Designing a minibinder against a PIN domain protein

The binder covered a largely helical surface on a PIN domain-containing protein from Asticcacaulis, where leucines, valines and a tryptophan lay among charged and polar side chains. All structures and binding effects described here came from computation, and none from measurement.

Target sequence: MTAVLDSSAVLALLWREKGCDIVETYLRDAMISTINLAEVYTKCTERSVDPGVVASVLAKQSVTIVDFSAPQALLAGKLRQQTKALGLSLGDRACLAVAMMERATVVTADKPWANVGLNLKIVVIR

Starting binder, 65 residues: MESYKEWALRQLREALERARPERRAEIERAMREIRRRPDDSVVFAMMAIVIVAEIRRLEEEDRRR

This is the structural model for those sequences.
């Protein structure tokens, strides 16, 4: 099963938040957008965690890093109307764009994603 | 190749050598937490990284005093 992780899912692993064990079960076939990685590394920097060490852990798990492409940018833009009421950021829409294009399951810690109303399987870990 | 457990304990031992007496108990508690848990998961690796980062931050705060 192919999964796309949003930033909150990876941060749940990092901070050992509720549901982090669920995220770990998806890592074997996981993808993450470079936009979501930038968000994760920003949060690491804010808490003085070396982002490079986090990157090495993800690399050892063979998580696929997906560069943010022009087609993904267009789709993320089109998703604005469907996601605006839930307050989903550009980074959230980048994650959804990858999931739609790859026909992948989304793994997130953010409860509002359950209500996004897209034709996607969404796992909310808590 | 150094495991995340070995890496974290080395970092914490180095911090302990530099620590003020009142800080030592906190570092030793962090080392016990690392020792107790098996180094067999991504969750462990992330925990070790965060613990080391927190001790390093406290170390910096102590130096600024």
């Amino acid at each position: 099963m192919t999964a796309v992780l949003d930033s909150s899912a990876v941060l749940a692993l990092l901070w050992r938040e509720k549901g982090c064990d669920i995220v770990e079960t998806y890592l074997r076939d996981a993808m993450i957008s470079t936009i979501n990685l930038a968000e994760v590394y920003t949060k690491c920097t804010e808490r003085s965690v070396d982002p490079g060490v986090v990157a090495s852990v993800l690399a050892k798990q063979s998580v696929t890093i997906v560069d943010f492409s022009a087609p993904q940018a267009l789709l993320a833009g089109k998703l604005r109307q469907q996601t605006k009421a839930l307050g989903l950021s550009l980074g959230d829409r980048a994650c959804l764009a990858v999931a739609m294009m790859e026909r992948a399951t989304v793994v997130t810690a953010d409860k509002p994603w359950a209500n996004v109303g897209l034709n996607l399987k969404i796992v909310v870990i808590r | 190749m150094e495991s995340y457990k070995e890496w974290a304990l080395r970092q914490l031992r180095e911090a302990l050598e530099r620590a003020r007496p009142e800080r030592r108990a906190e570092i030793e508690r962090a080392m016990r937490e690392i020792r107790r848990r098996p180094d067999d998961s991504v969750v462990f690796a992330m925990m070790a990284i965060v613990i080391v980062a927190e001790i390093r931050r406290l170390e910096e705060e102590d130096r600024r005093r």

The binder's third helix made most of the starting contacts. It lay across the target's nonpolar L13, L14, W15, L27, V49, V53 and V57, and also reached its R16, E24, R47 and Q61. Each round mutated the working design, meaning the best binder so far, and was judged against it.

Round 1 combined R37L and A53F, and the target was predicted to find this binder a looser partner. The binder's R37, in a loop, had sat near the like-charged target R16, while its A53, on helix 3, touched target V49. Removing a repulsion might have helped and a bulky ring might have crowded the interface, but the variant could not be placed reliably, and the two effects were not separated.

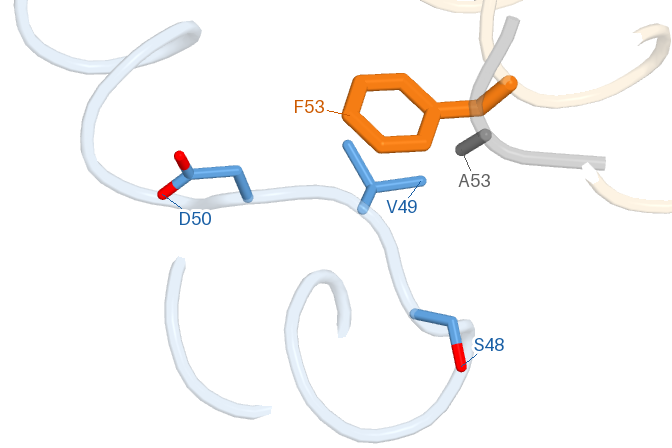
A53F near target S48, V49 and D50, with the old side chain gray, the new one orange and target residues blue. In every panel, a dashed line is a polar contact in that particular model; the discussion ignores those that don't recur across predictions.

Round 2 tested V42L, and its computed effect was reduced engagement. The binder's V42, early in helix 3, had touched target E24, L27 and Q61 and hydrogen-bonded to E24 through its backbone. The leucine variant's position was uncertain. Leucine branches farther from the backbone than valine, so shape may have mattered more than hydrophobicity. The starting binder remained the working design.

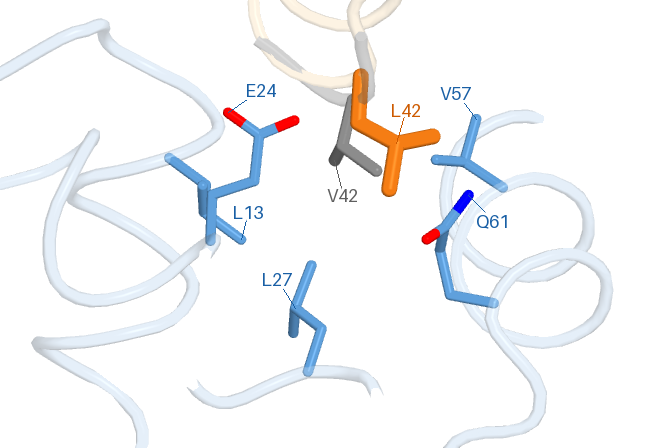
V42L laid onto the earlier pose, near target L13, E24, L27, V57 and Q61.

Round 3 paired Y4L with M46V, which on this prediction would make binding weaker. The binder's Y4, on helix 1, had rested against target V57, and its M46, on helix 3, had reached target L13, L14 and V57. A short valine plausibly could not span that patch, although no dependable complex emerged to show it. Both mutations were dropped.

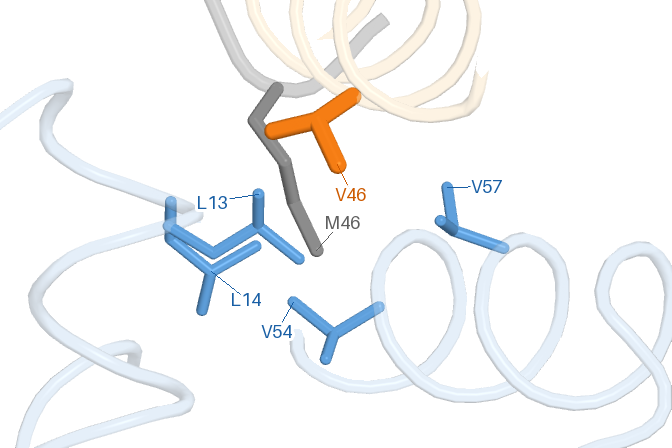
M46V near target L13, L14, V54 and V57.

Round 4 introduced R37K, V43K, M47K and I49K, and the target was expected to be held more weakly. On helix 3, V43 had touched target R16 and C20, M47 the same arginine, and I49 target V53. Lysines would bring positive charge toward that arginine and onto a nonpolar surface, a plausible cost, but the binding arrangement was unresolved.

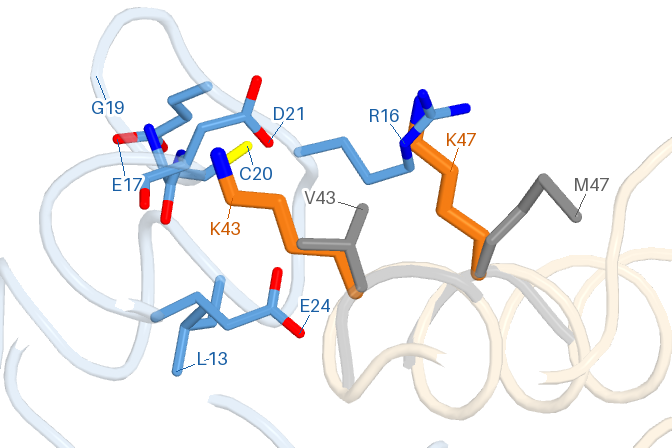
V43K and M47K laid onto the earlier pose, near target R16, C20, D21 and E24.

Round 5 made V42I and V43L, giving the target a predicted tighter partner. The binder's I42 still touched target E24, L27 and Q61 and now reached L13 and V57. Its L43 stayed against target C20 and exchanged R16 for L13 and E24. Isoleucine adds a carbon while keeping valine's branch near the backbone, which might explain the contrast with V42L, though the credit here belonged to the pair. Both entered the working design.

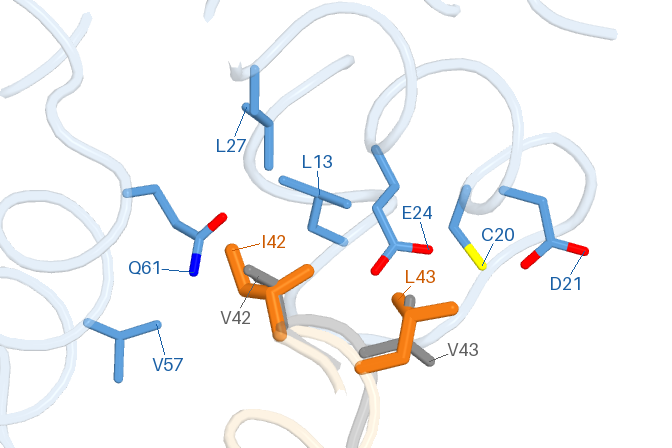
V42I and V43L near target L13, C20, E24, L27, V57 and Q61.

Round 6 tested M46F alone, and modelled engagement improved. In the working design, the binder's methionine had touched target L13 and L14. Phenylalanine kept those contacts and extended to target V54, V57 and L58. Its broad, rigid ring probably filled the space among these aliphatic side chains better than a slender, flexible chain could. F46 was carried forward.

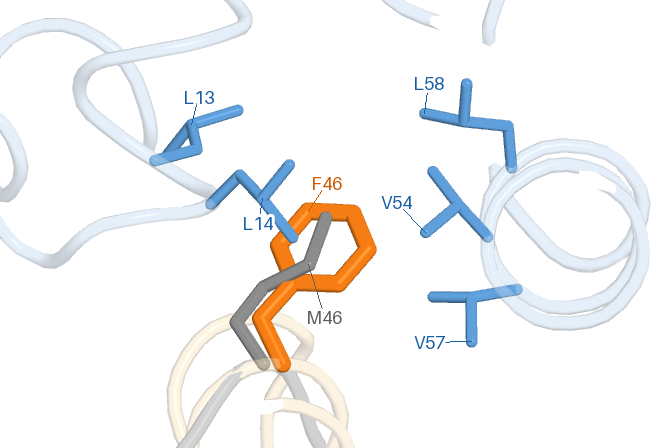
M46F among target L13, L14, V54, V57 and L58.

Round 7 combined M1R, Y4H, A45F and M47F, which on this prediction would make binding much weaker. The binder's M1 had no lasting contact, Y4 and A45 both met target V57, and M47 met target R16. Since even alanine reached the target from position 45 on helix 3, phenylalanine may have lacked room. With the variant's placement in doubt, no single cause could be assigned.

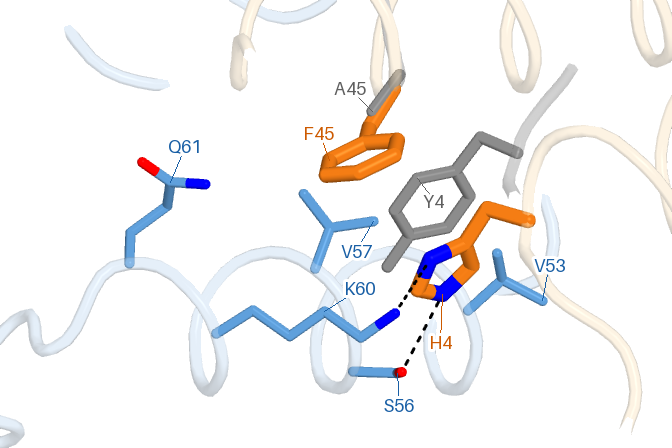
Y4H and A45F near target V53, V57, K60 and Q61.

Round 8 introduced E26R, with which the target was expected to be held about equally tightly. Neither side chain at this helix 2 position stayed in contact with the target. Elsewhere, the binder's R57 gained a hydrogen bond to the backbone of target R47, without evident benefit. The working design kept E26.

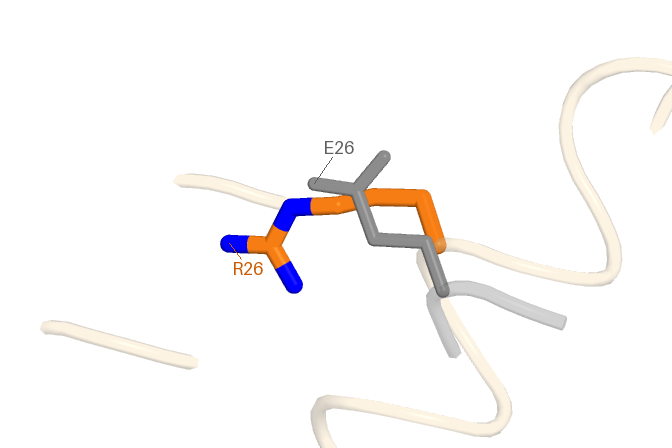
E26R, with no target residue close enough to be drawn.

Round 9 paired L43F with A53L, and the target was predicted to find this a far looser partner. The binder's L43 had fitted against target L13, C20 and E24, and its A53 against target V49. Both replacements added bulk where contact already existed, so crowding was a reasonable guess, but the model could not settle on a complex.

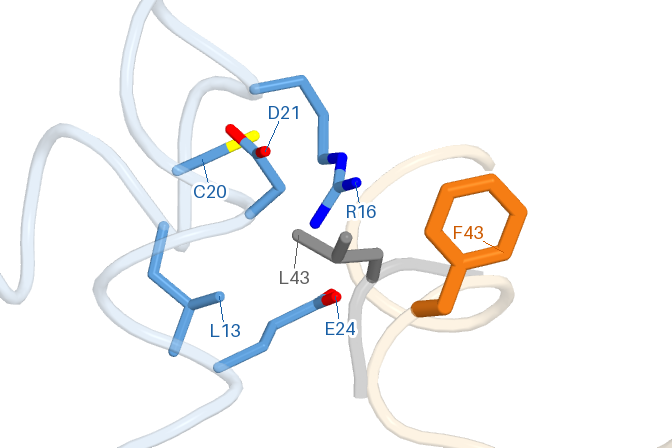
L43F near target L13, R16, C20, D21 and E24.

Round 10 made Y4A, L43I, A45Q and F46L, and computed engagement fell. The binder's A4 only grazed target V57, while Q45 kept its contact there. I43 added target R16 and D21, and the binder's S41 and V50 gained contacts with target E24 and L14, respectively. L46, however, lost target V54 and L58. Poorer filling of that patch may have outweighed the gains, and the set was discarded.

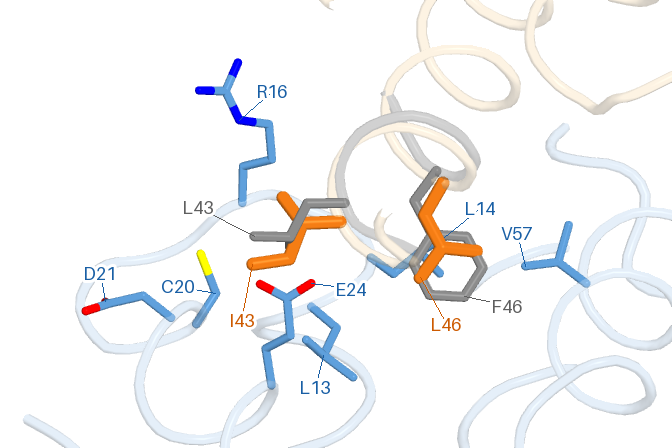
L43I and F46L near target L13, L14, R16, C20, E24 and V57.

Round 11 tested M47H, which on this prediction would make binding weaker. The binder's methionine had leaned against target R16. Histidine, whose ring nitrogen can accept a hydrogen bond, kept that contact and formed such a bond to the arginine. The contacts did not explain the decline, and M47 stayed.

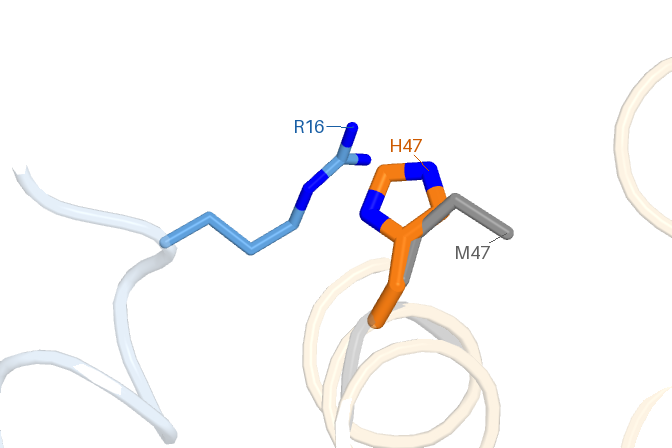
M47H beside target R16.

Round 12 introduced D39E, D40E, S41T and L43W, and the target was expected to be held far more weakly. In the binder's loop before helix 3, neither aspartate had a lasting contact, and S41 only brushed target E24. Tryptophan may have been too large for leucine's place against target L13, C20 and E24. The variant had no trustworthy placement, however, and the loop mutations could also have contributed.

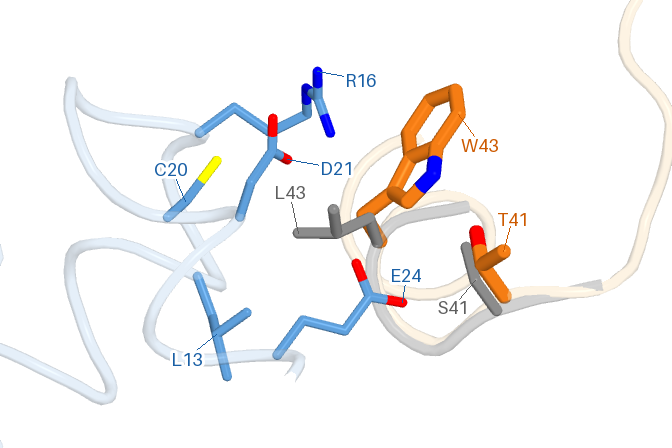
L43W and S41T near target L13, C20, D21 and E24.

Round 13 combined Y4N, F44A, I55V and L58A, giving the target a predicted tighter partner. The binder's N4 gave up tyrosine's contact with target V57 and only skimmed K60 and Q61. The other mutated positions, on helix 3, had no persistent target contact before or after. Elsewhere, the binder's E33 formed a salt bridge with target R16, and its R37 and S41 engaged target E24 through a salt bridge and a hydrogen bond. The smaller side chains perhaps let the binder settle differently. All four joined the working design.

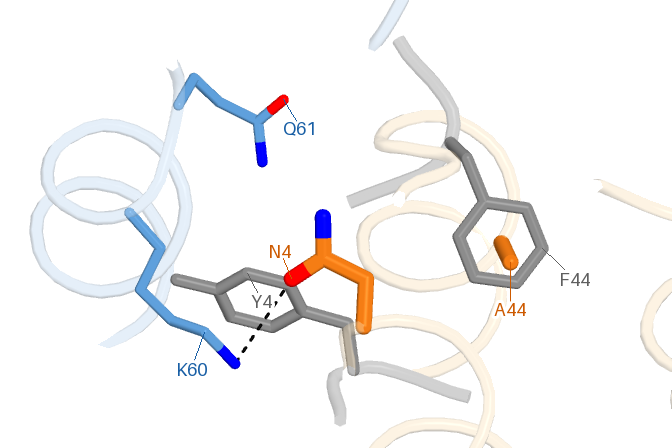
Y4N and F44A, with the old binder laid onto the new pose and target K60 and Q61 drawn.

Round 14 returned to M47H, and modelled engagement improved. Histidine again kept methionine's contact with target R16 and added a hydrogen bond, and this time the binder's L43 also gained a backbone hydrogen bond to target E24. The same mutation had lost in round 11, so its value apparently depended on the background established in round 13. H47 was retained.

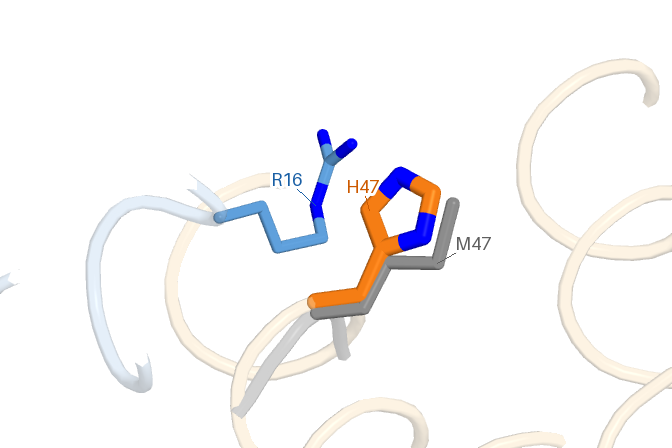
M47H next to target R16.

Round 15 paired K5R with I34V, which on this prediction would leave binding about the same. These conservative changes, on helices 1 and 2, involved no sustained target contact before or after. The working design was unchanged.

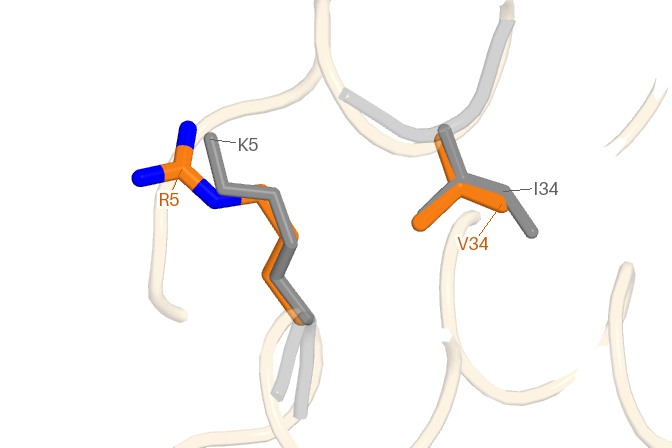
K5R and I34V, with no target residue near enough to be drawn.

Round 16 made N4E, E33D, R37A and I42S, and the target was expected to be held much more weakly. The binder's E4 gained a salt bridge to target K60, a hydrogen bond to S56 and contact with V57, while its V50 reached target L14. But D33 lost a faint contact with target R16, and A37 lost the salt bridge that arginine by then made with target D21. S42 hydrogen-bonded to target E24 yet abandoned L13, L27 and V57. The binder's W7 and L43 also lost contacts. The new polar bonds apparently could not repay these combined losses.

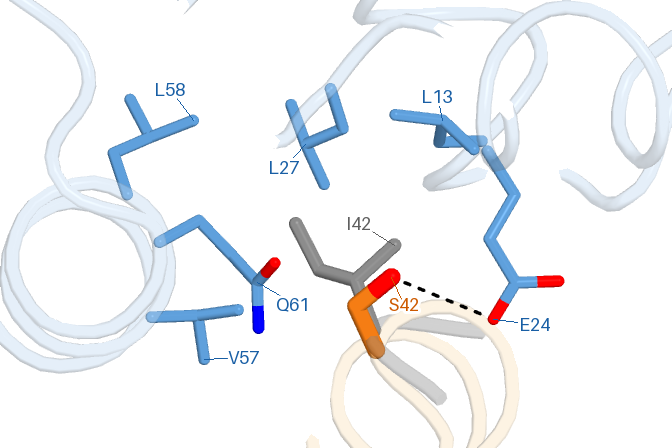
I42S near target L13, E24, L27, V57 and Q61.

Round 17 introduced A45P and I49R, and the target was predicted to find this binder a far looser partner. The binder's A45 had touched target V57, and its I49 target V53 and V54. Proline can disrupt a helix, and arginine would put charge against valines. Either was a plausible cause, though the bound arrangement was too uncertain to tell.

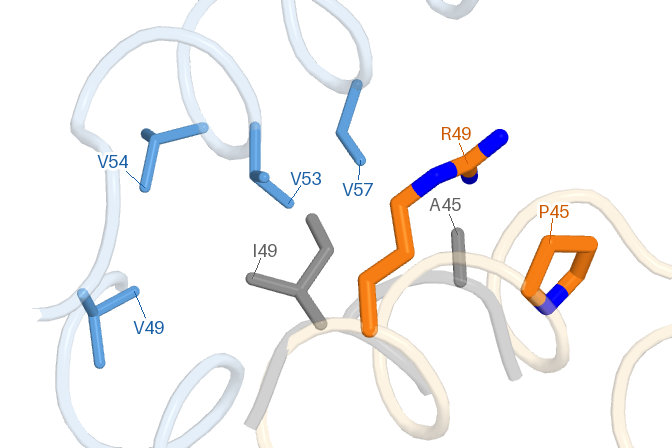
I49R and A45P near target V49, V53, V54 and V57.

The best design overall came from round 14 and carried Y4N, V42I, V43L, F44A, M46F, M47H, I55V and L58A. It was predicted to bind far better than the starting binder, with a confidently modelled interface.

Final binder: MESNKEWALRQLREALERARPERRAEIERAMREIRRRPDDSILAAFHAIVIVAEVRRAEEEDRRR

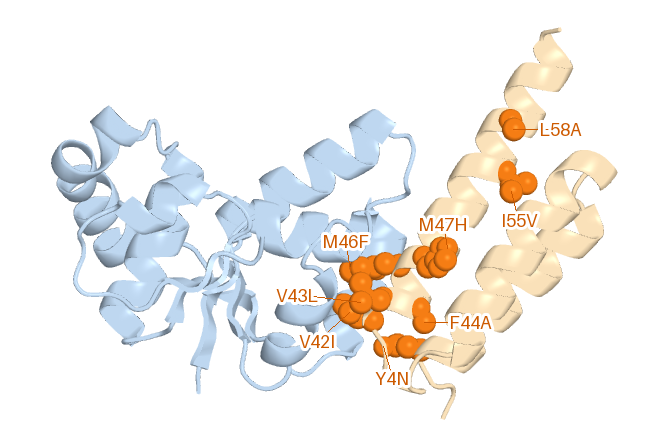
The final complex, with the target pale blue, the binder pale orange and side chains that differ from the start as orange spheres.

The predictions favored a nonpolar face on the binder's third helix, shaped closely to the target. The clearest preference was phenylalanine at 46, among target L13, L14, V54, V57 and L58. Isoleucine at 42 and leucine at 43 extended that face toward target L27 and C20. The binder's W7, I49 and V50 covered target V53, V54, V57 and W15, and small alanines at 45 and 53 met target V57 and V49.

At the edge, the favored design paired its R37 with target D21, hydrogen-bonded to target E24 through S41 and the backbone at 42 and 43, and offered H47 to target R16, a benefit only in the later background. The predictions disfavored leucine at 42. On weaker evidence, from combined mutations, they also argued against serine at 42, aromatic rings at 43, smaller side chains at 46, positive charge at 43, 47 or 49, proline or a large ring at 45, and extra bulk at 53.